# Substitutions in a minibinder against an archaeal asparaginase/glutaminase domain protein

The target was the asparaginase/glutaminase C-terminal domain-containing protein from a Thermoplasmatales archaeon.

Target sequence: MCEDVALVYFYPGMRADDIPEKKGIVIMGTGLGHVSKNLLSRLKELIENGSTVVMTSQCLYGRVNLNVYSTGRELLKIGVIPAEDMLPEVAYVKLMWVLAHAKDREEIKKLMLTNIAGEIGDRTLY

Starting binder sequence: SARRIIDRRFAELEREFPGQRRLLRRIKRILEEYIRLDGGSEAEARRVLRRAVPLQRRLMRARAAQ

In silico complex, binder last:
């Protein structure tokens, strides 16, 4: 497994340098997956330098929805992967495995989203 | 390490949501198994992780019914 993955708790006042450069970064955002605007530039820089960034929610029953607000749409645009209702801890260990097995960025995104959605192996279409 | 991070996170979750302790512990054990598969096949890892998905959805529904 790829152990070069961070699990990062977002809090107000967090600085860009508090997000380490890792192959994988799982962010625990507030609410629907919110982070402050100054972190957006840092996340973009990390993604451009080859990191995979996955957005989760701090709320136990939270669901990430980055389409609801302008900052969330910017996160999607720079390549942040929304983990929907996946627990941060599940996304964290899944990403460690995905990074060790995926051949490129597109496969990383596919494996993360496919397993999160649970759509593979659907038994019926009722 | 991944194991220490998972131990800390689930201890916090169990304290914050004591009514969900049993379900949280089941999810934690699945994640521990996943970590132990270091170097395991894709099929083995998918099978273990897929077991966690319905449990975490149950957790969300139980909480939302509050």
């Amino acid at each position: 497994m790829c152990e070069d993955v961070a699990l990062v708790y977002f809090y107000p006042g967090m600085r860009a340098d508090d997000i380490p450069e890792k192959k994988g970064i799982v962010i625990m955002g507030t609410g629907l997956g919110h982070v402050s605007k100054n972190l957006l530039s840092r996340l973009k820089e990390l993604i451009e330098n080859g990191s995979t960034v996955v957005m989760t929610s701090q709320c136990l029953y939270g669901r990430v929805n980055l389409n609801v607000y302008s900052t969330g749409r910017e996160l999607l645009k720079i390549g942040v992967i929304p983990a929907e209702d996946m627990l941060p801890e599940v996304a964290y260990v899944k990403l460690m495995w995905v990074l060790a097995h995926a051949k490129d960025r597109e496969e990383i995104k596919k494996l993360m989203l496919t397993n999160i959605a649970g759509e593979i192996g659907d038994r019926t279409l009722y | 390490s991944a194991r220490r991070i998972i131990d800390r996170r689930f201890a916090e979750l169990e304290r914050e949501f004591p009514g969900q302790r049993r379900l949280l512990r089941r999810i934690k054990r699945i994640l521990e198994e996943y970590i132990r598969l270091d170097g395991g096949s894709e099929a083995e890892a998918r099978r273990v992780l897929r077991r966690a998905v319905p449990l975490q959805r149950r957790l969300m529904r139980a909480r939302a019914a509050q």

All structures and binding effects below came from computation, not measurement.

## Mutant 1

The binder substitutions were I to M at position 27, Y to V at position 34 and D to F at position 38. I27 had touched target L87, Y34 target M1, V93, K94 and W97, and D38 had hydrogen-bonded to the target M1 backbone. The mutant was expected to reduce affinity, so the starting design remained the template. No reliable pose emerged; losing the broad Y34 ring was one possible cause.

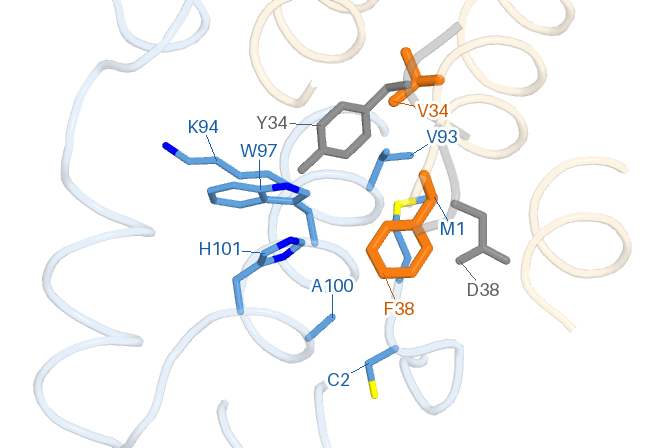
Y to V at position 34 and D to F at position 38 near target M1, V93 and W97, with old side chains gray, new ones orange and target residues blue. Throughout, dashed lines are the polar contacts of just the one model drawn; the text counts only contacts that most of the models share.

## Mutant 2

This mutant combined S to W at position 41, M to N at position 60 and R to L at position 63. S41 had grazed target W97, M60 had met target Y61 and D85, and R63 target Y61. Reduced affinity was predicted. The pose was uncertain, but shortening both neighbors of target Y61 may have cost packing.

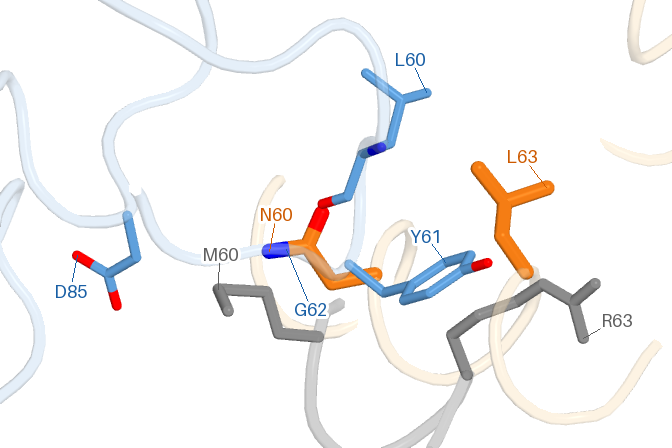
M to N at position 60 and R to L at position 63 near target Y61 and D85.

## Mutant 3

The substitutions were F to Y at position 10, F to T at position 17, Q to M at position 56 and R to Y at position 63. The old residues had contacted target E89, L60, M86/L87 and Y61, respectively. Together they were expected to reduce affinity sharply. Without a dependable pose, the cause could not be assigned.

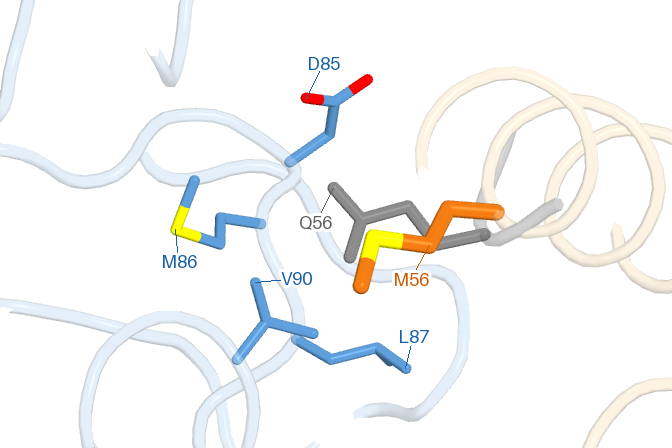
Q to M at position 56 near target M86 and L87.

## Mutant 4

L to G at position 13 replaced a helix 1 residue that brushed target L60 and E89. It was expected to reduce affinity. The binder could not be placed confidently, perhaps because glycine destabilizes helices and offers no side chain for packing.

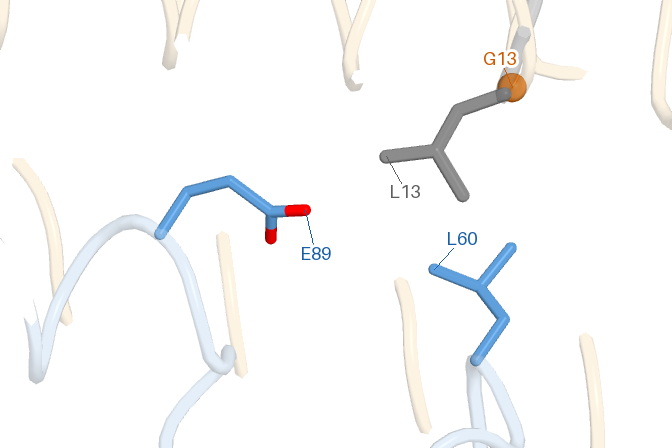
L to G at position 13 near target L60 and E89.

## Mutant 5

Q to M at position 56 was tested alone. In helix 3, Q56 had lain against target M86 and L87, hydrogen-bonding to the latter's backbone. Predicted affinity fell, and no reliable pose remained. Methionine is similar in size but lacks the amide, suggesting that the hydrogen bond mattered.

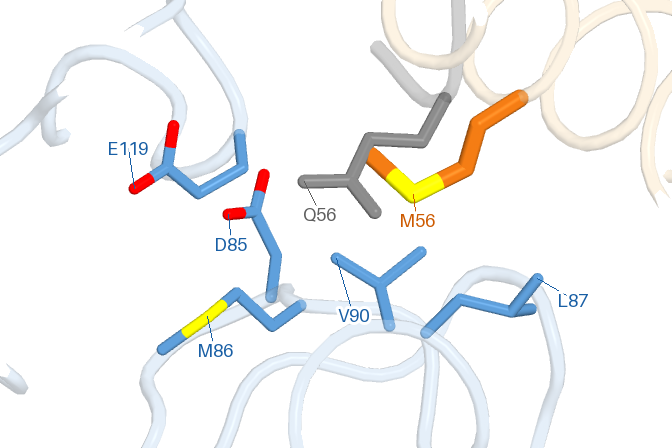
Q to M at position 56 near target D85, M86 and L87.

## Mutant 6

This mutant carried R to T at position 9, F to Y at position 10, Y to M at position 34 and M to N at position 60. R9 had formed a salt bridge with target E89, which F10 also touched; Y34 had covered target V93 and its neighbors, and M60 had met target Y61. A large reduction in affinity was expected. The pose was unresolved, with the missing charge among several plausible causes.

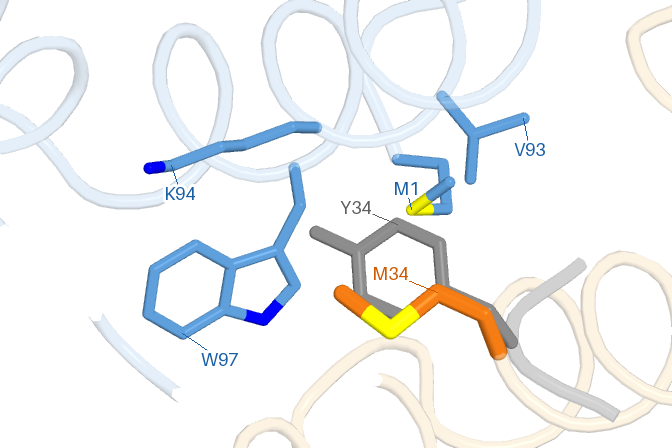
Y to M at position 34 near target V93, K94 and W97.

## Mutant 7

I to Q at position 5 accompanied F to Y at position 17. I5 had touched target L7 and Y92, and the loop residue F17 target L60. The pair was expected to enhance affinity greatly and became the template. In a shifted pose, Q5 retained target L7, Y17 reached both target L60 and Y61, and R9 gained a hydrogen bond to the target Q58 backbone. This reseating probably helped, although neither substitution was isolated.

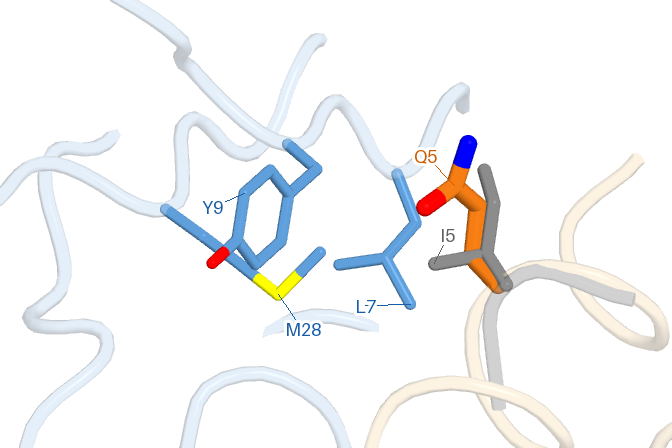
I to Q at position 5 near target L7, Y9 and M28.

## Mutant 8

L to Y at position 13 was paired with E to D at position 42. In the template, L13 rested on target L60 and E42 hydrogen-bonded to target H101. The pair was expected to reduce affinity. Both new residues preserved those interactions, so the cost may have arisen elsewhere, as Q56 lost a hydrogen bond to the target E119 backbone.

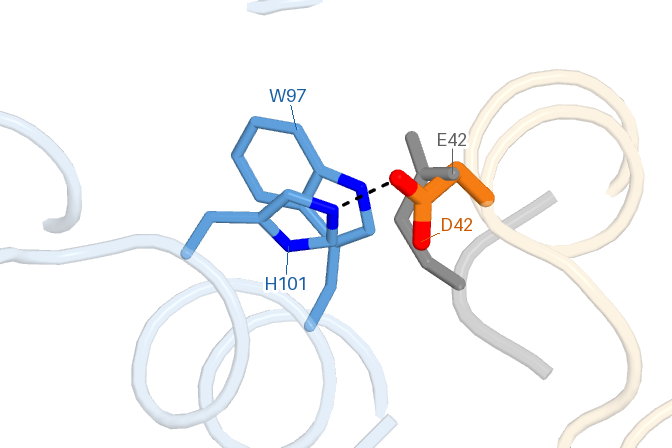
E to D at position 42 near target W97 and H101.

## Mutant 9

V to F at position 53 enlarged a helix 3 residue lying against target A117, G118 and E119. The prediction was for greatly reduced affinity. No convincing pose was found, suggesting that this template accommodated the ring poorly.

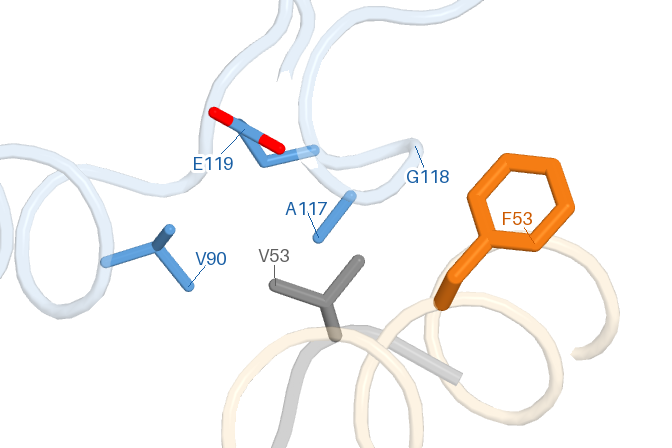
V to F at position 53 near target V90, A117, G118 and E119.

## Mutant 10

E to A at position 12 trimmed a helix 1 residue that only skimmed target Y9. Affinity was expected to decline. A12 made no lasting target contact, while distant R57 and R63 lost hydrogen bonds to the target backbone. The local contacts did not explain this.

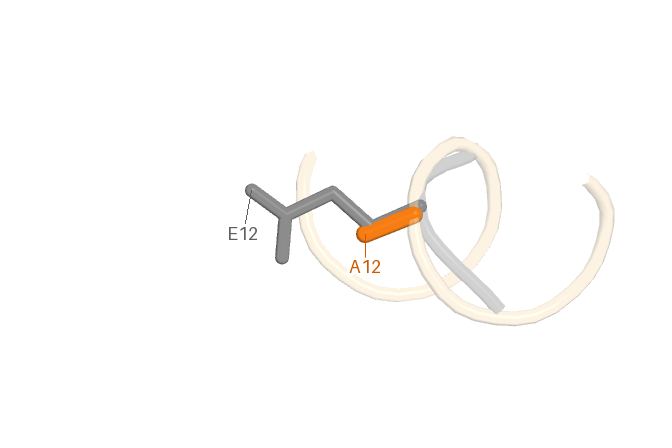
E to A at position 12, with no target residue close enough to draw.

## Mutant 11

The substitutions were L to I at position 31, E to D at position 42 and A to Q at position 45, whose old residues had contacted target E89, H101 and W97, respectively. They were expected to reduce affinity substantially. I31 kept its contact, but D42 left target H101 and joined Q45 against target W97. R57 also lost its salt bridge to target D85, suggesting that helix 3 had been disturbed.

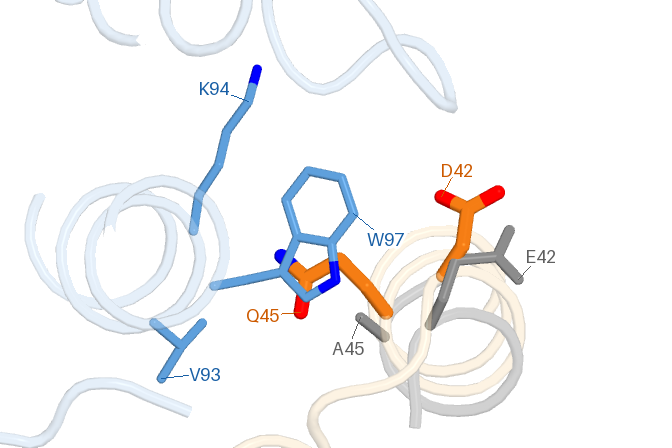
E to D at position 42 and A to Q at position 45 near target W97.

## Mutant 12

E to W at position 12 was combined with R to M at position 63. E12 had grazed target Y9, while R63 had packed against target Y61 and hydrogen-bonded to its backbone. Predicted affinity dropped steeply. The pose was indeterminate; either the added bulk or the loss of arginine's hydrogen-bond donors could have contributed.

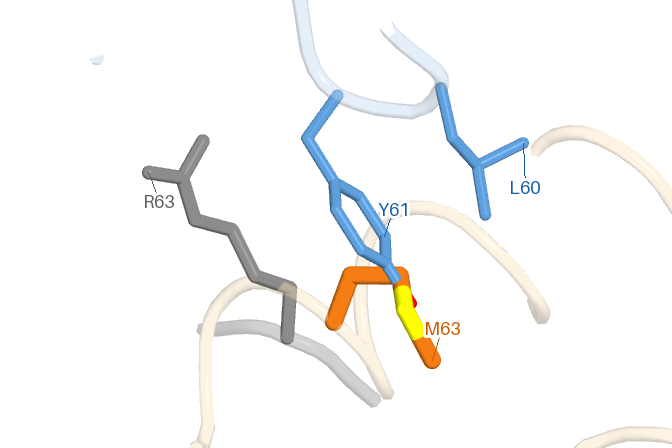
R to M at position 63 near target L60 and Y61.

## Mutant 13

Y to F at position 17 came with E to Y at position 42. Y17 had spanned target L60 and Y61, and E42 had hydrogen-bonded to target H101. A marked reduction in affinity was expected. The pose shifted: F17 lost target Y61, Y42 traded target H101 for W97 and I116, and R9 released target Q58. Partly undoing the arrangement of mutant 7 probably contributed.

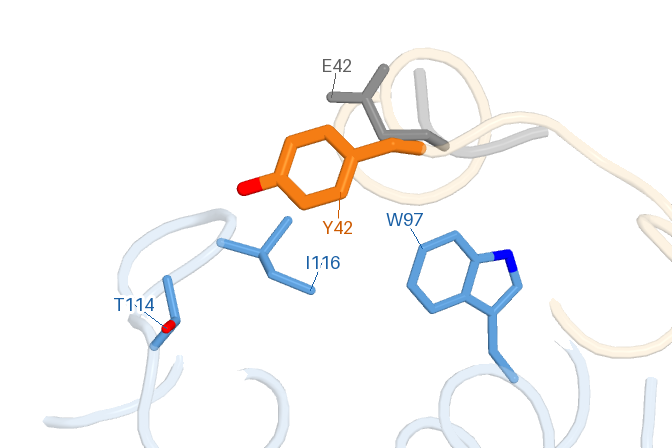
E to Y at position 42 near target W97 and I116.

## Mutant 14

This mutant combined R to Q at position 9, F to M at position 10, Y to H at position 34 and E to D at position 42. R9 had engaged target Q58, P88 and E89, F10 target E89, Y34 target V93 and M96, and E42 target H101. The set was expected to reduce affinity severely. No reliable pose emerged, possibly in part because glutamine cannot form a salt bridge.

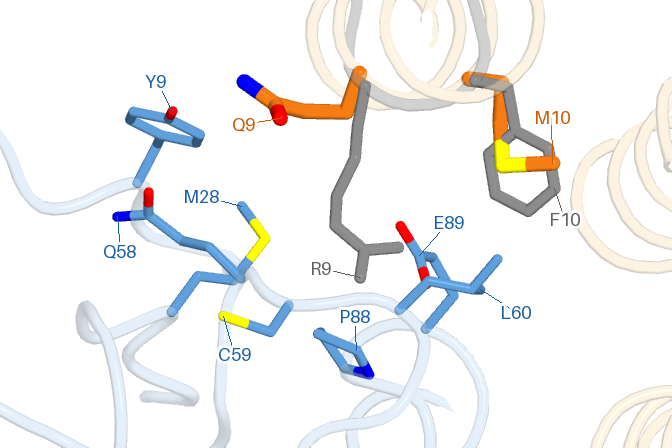
R to Q at position 9 and F to M at position 10 near target Q58, P88 and E89.

## Mutant 15

A to Q at position 45 lengthened a small side chain facing target W97. On its own, it was expected to reduce affinity greatly. Q45 still touched that tryptophan, but R9 lost target Q58 and P88, and Y34 lost target M96. The extra bulk may have nudged the binder out of place, consistent with mutant 11.

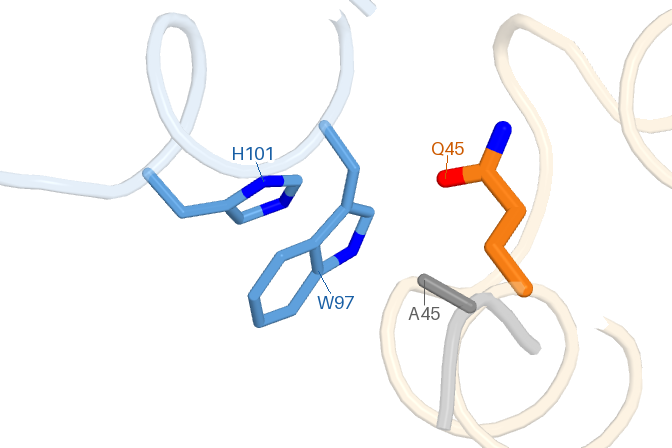
A to Q at position 45 near target W97 and H101.

## Mutant 16

L to Y at position 13, E to D at position 42 and V to F at position 53 were combined. The old residues had contacted target L60, H101 and A117–E119, respectively. Enhanced affinity was expected, and this became the template. The pose shifted, with Y13 adding a hydrogen bond to target E89, D42 merely touching target H101, and F53 reaching target V90. Since mutants 8 and 9 had each scored as predicted losses, the substitutions apparently depended on one another.

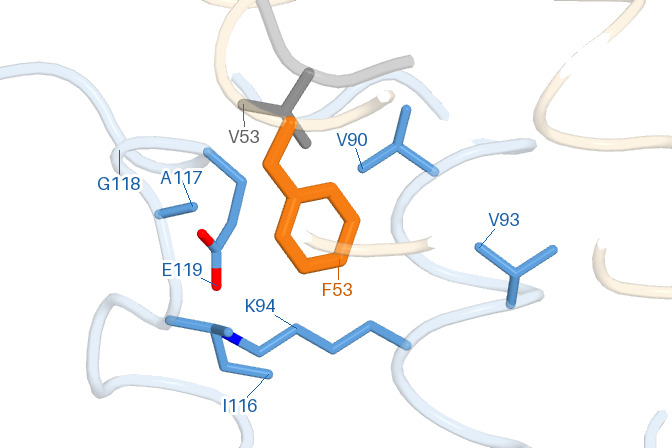
V to F at position 53 near target V90, K94 and I116.

## Mutant 17

L to F at position 37 altered a helix 2 residue without stable target contact. It was expected to reduce affinity considerably. F37 only brushed target M1, which did not account for so large an effect.

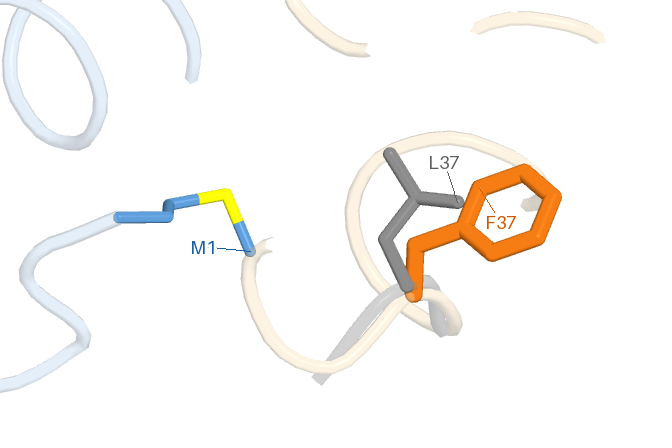
L to F at position 37 near target M1.

## Mutant 18

E to A at position 12 was tested in the current template, where E12 had no persistent target contact. It was expected to enhance affinity and was carried forward. A12 also stayed clear of the target, but R9 regained packing against target E89 and R57 hydrogen-bonded to the target G118 backbone. Given mutant 10, the effect seemed indirect and dependent on the template.

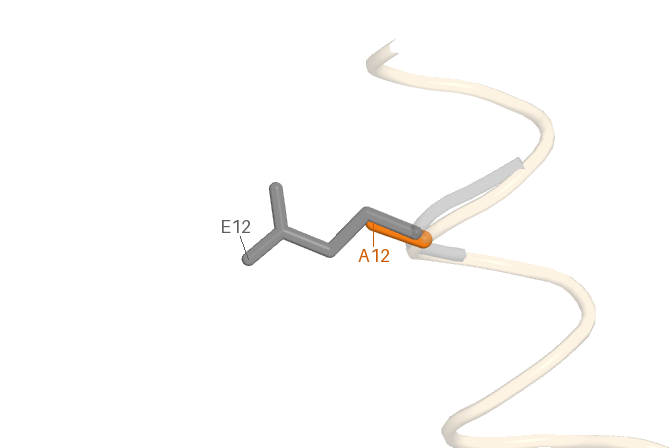
E to A at position 12, shown without target residues because none lay nearby.

## Mutant 19

The substitutions were I to L at position 35, D to G at position 38, R to E at position 46 and A to L at position 52. I35 had touched target Y92 and V93, D38 had sat near the like-charged target E3, R46 had grazed target W97 and I116, and A52 had no lasting contact. The combination was expected to enhance affinity and was retained. L35 met target V93 and M96, E46 lay against target W97, and L52 skimmed target V90 and V93. G38 may have relieved charge repulsion, although no substitution was isolated.

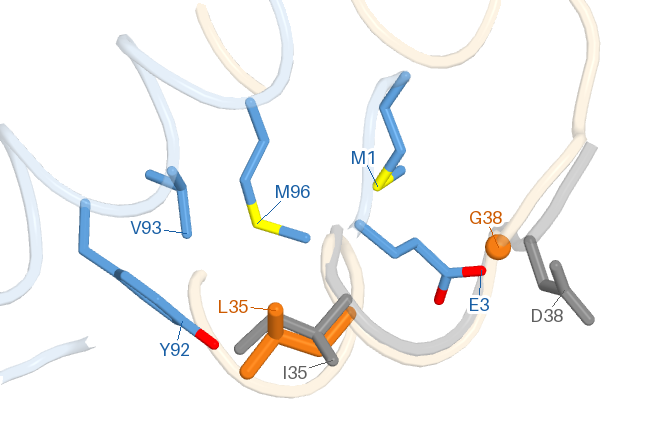
I to L at position 35 and D to G at position 38 near target E3, V93 and M96.

## The final design and the target's preferences

Mutant 19 was the best design overall, with a confidently modelled interface and far higher expected affinity than the starting binder.

Final binder sequence: SARRQIDRRFAAYEREYPGQRRLLRRIKRILEEYLRLGGGSDAEAERVLRRLFPLQRRLMRARAAQ

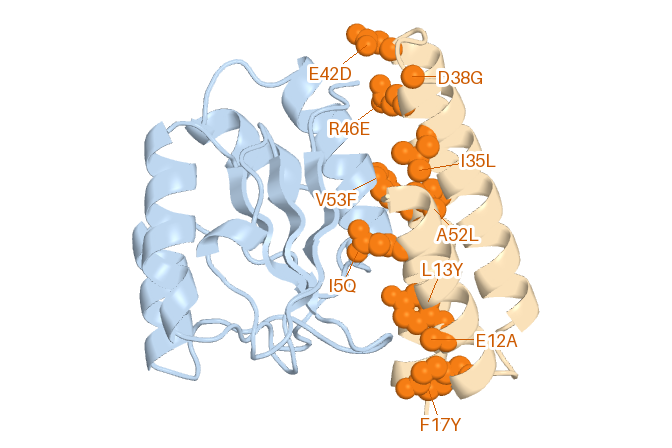
The final complex, with the target pale blue, the binder pale orange and side chains that differ from the start as orange spheres.

The predictions favored hydrophobic coverage of the target helix bearing V90, V93, M96 and W97, supplied by binder L31, Y34, L35, L49 and F53. Around it, they favored a positive charge at binder position 9 for target E89, an amide at 56 for the backbone of target D85 and L87, and an acidic residue at 42 for target H101. Target L60 and Y61 suited tyrosines at binder positions 13 and 17, together with L59 and the long side chains of M60 and R63.

The predictions disfavored glycine at binder position 13, methionine at 56, phenylalanine at 37 and glutamine in place of the small alanine at 45. An acid at 38, beside target E3, was tentatively best avoided. Binder Y13, D42 and F53 were favored only in combination, and A12 only once they were present.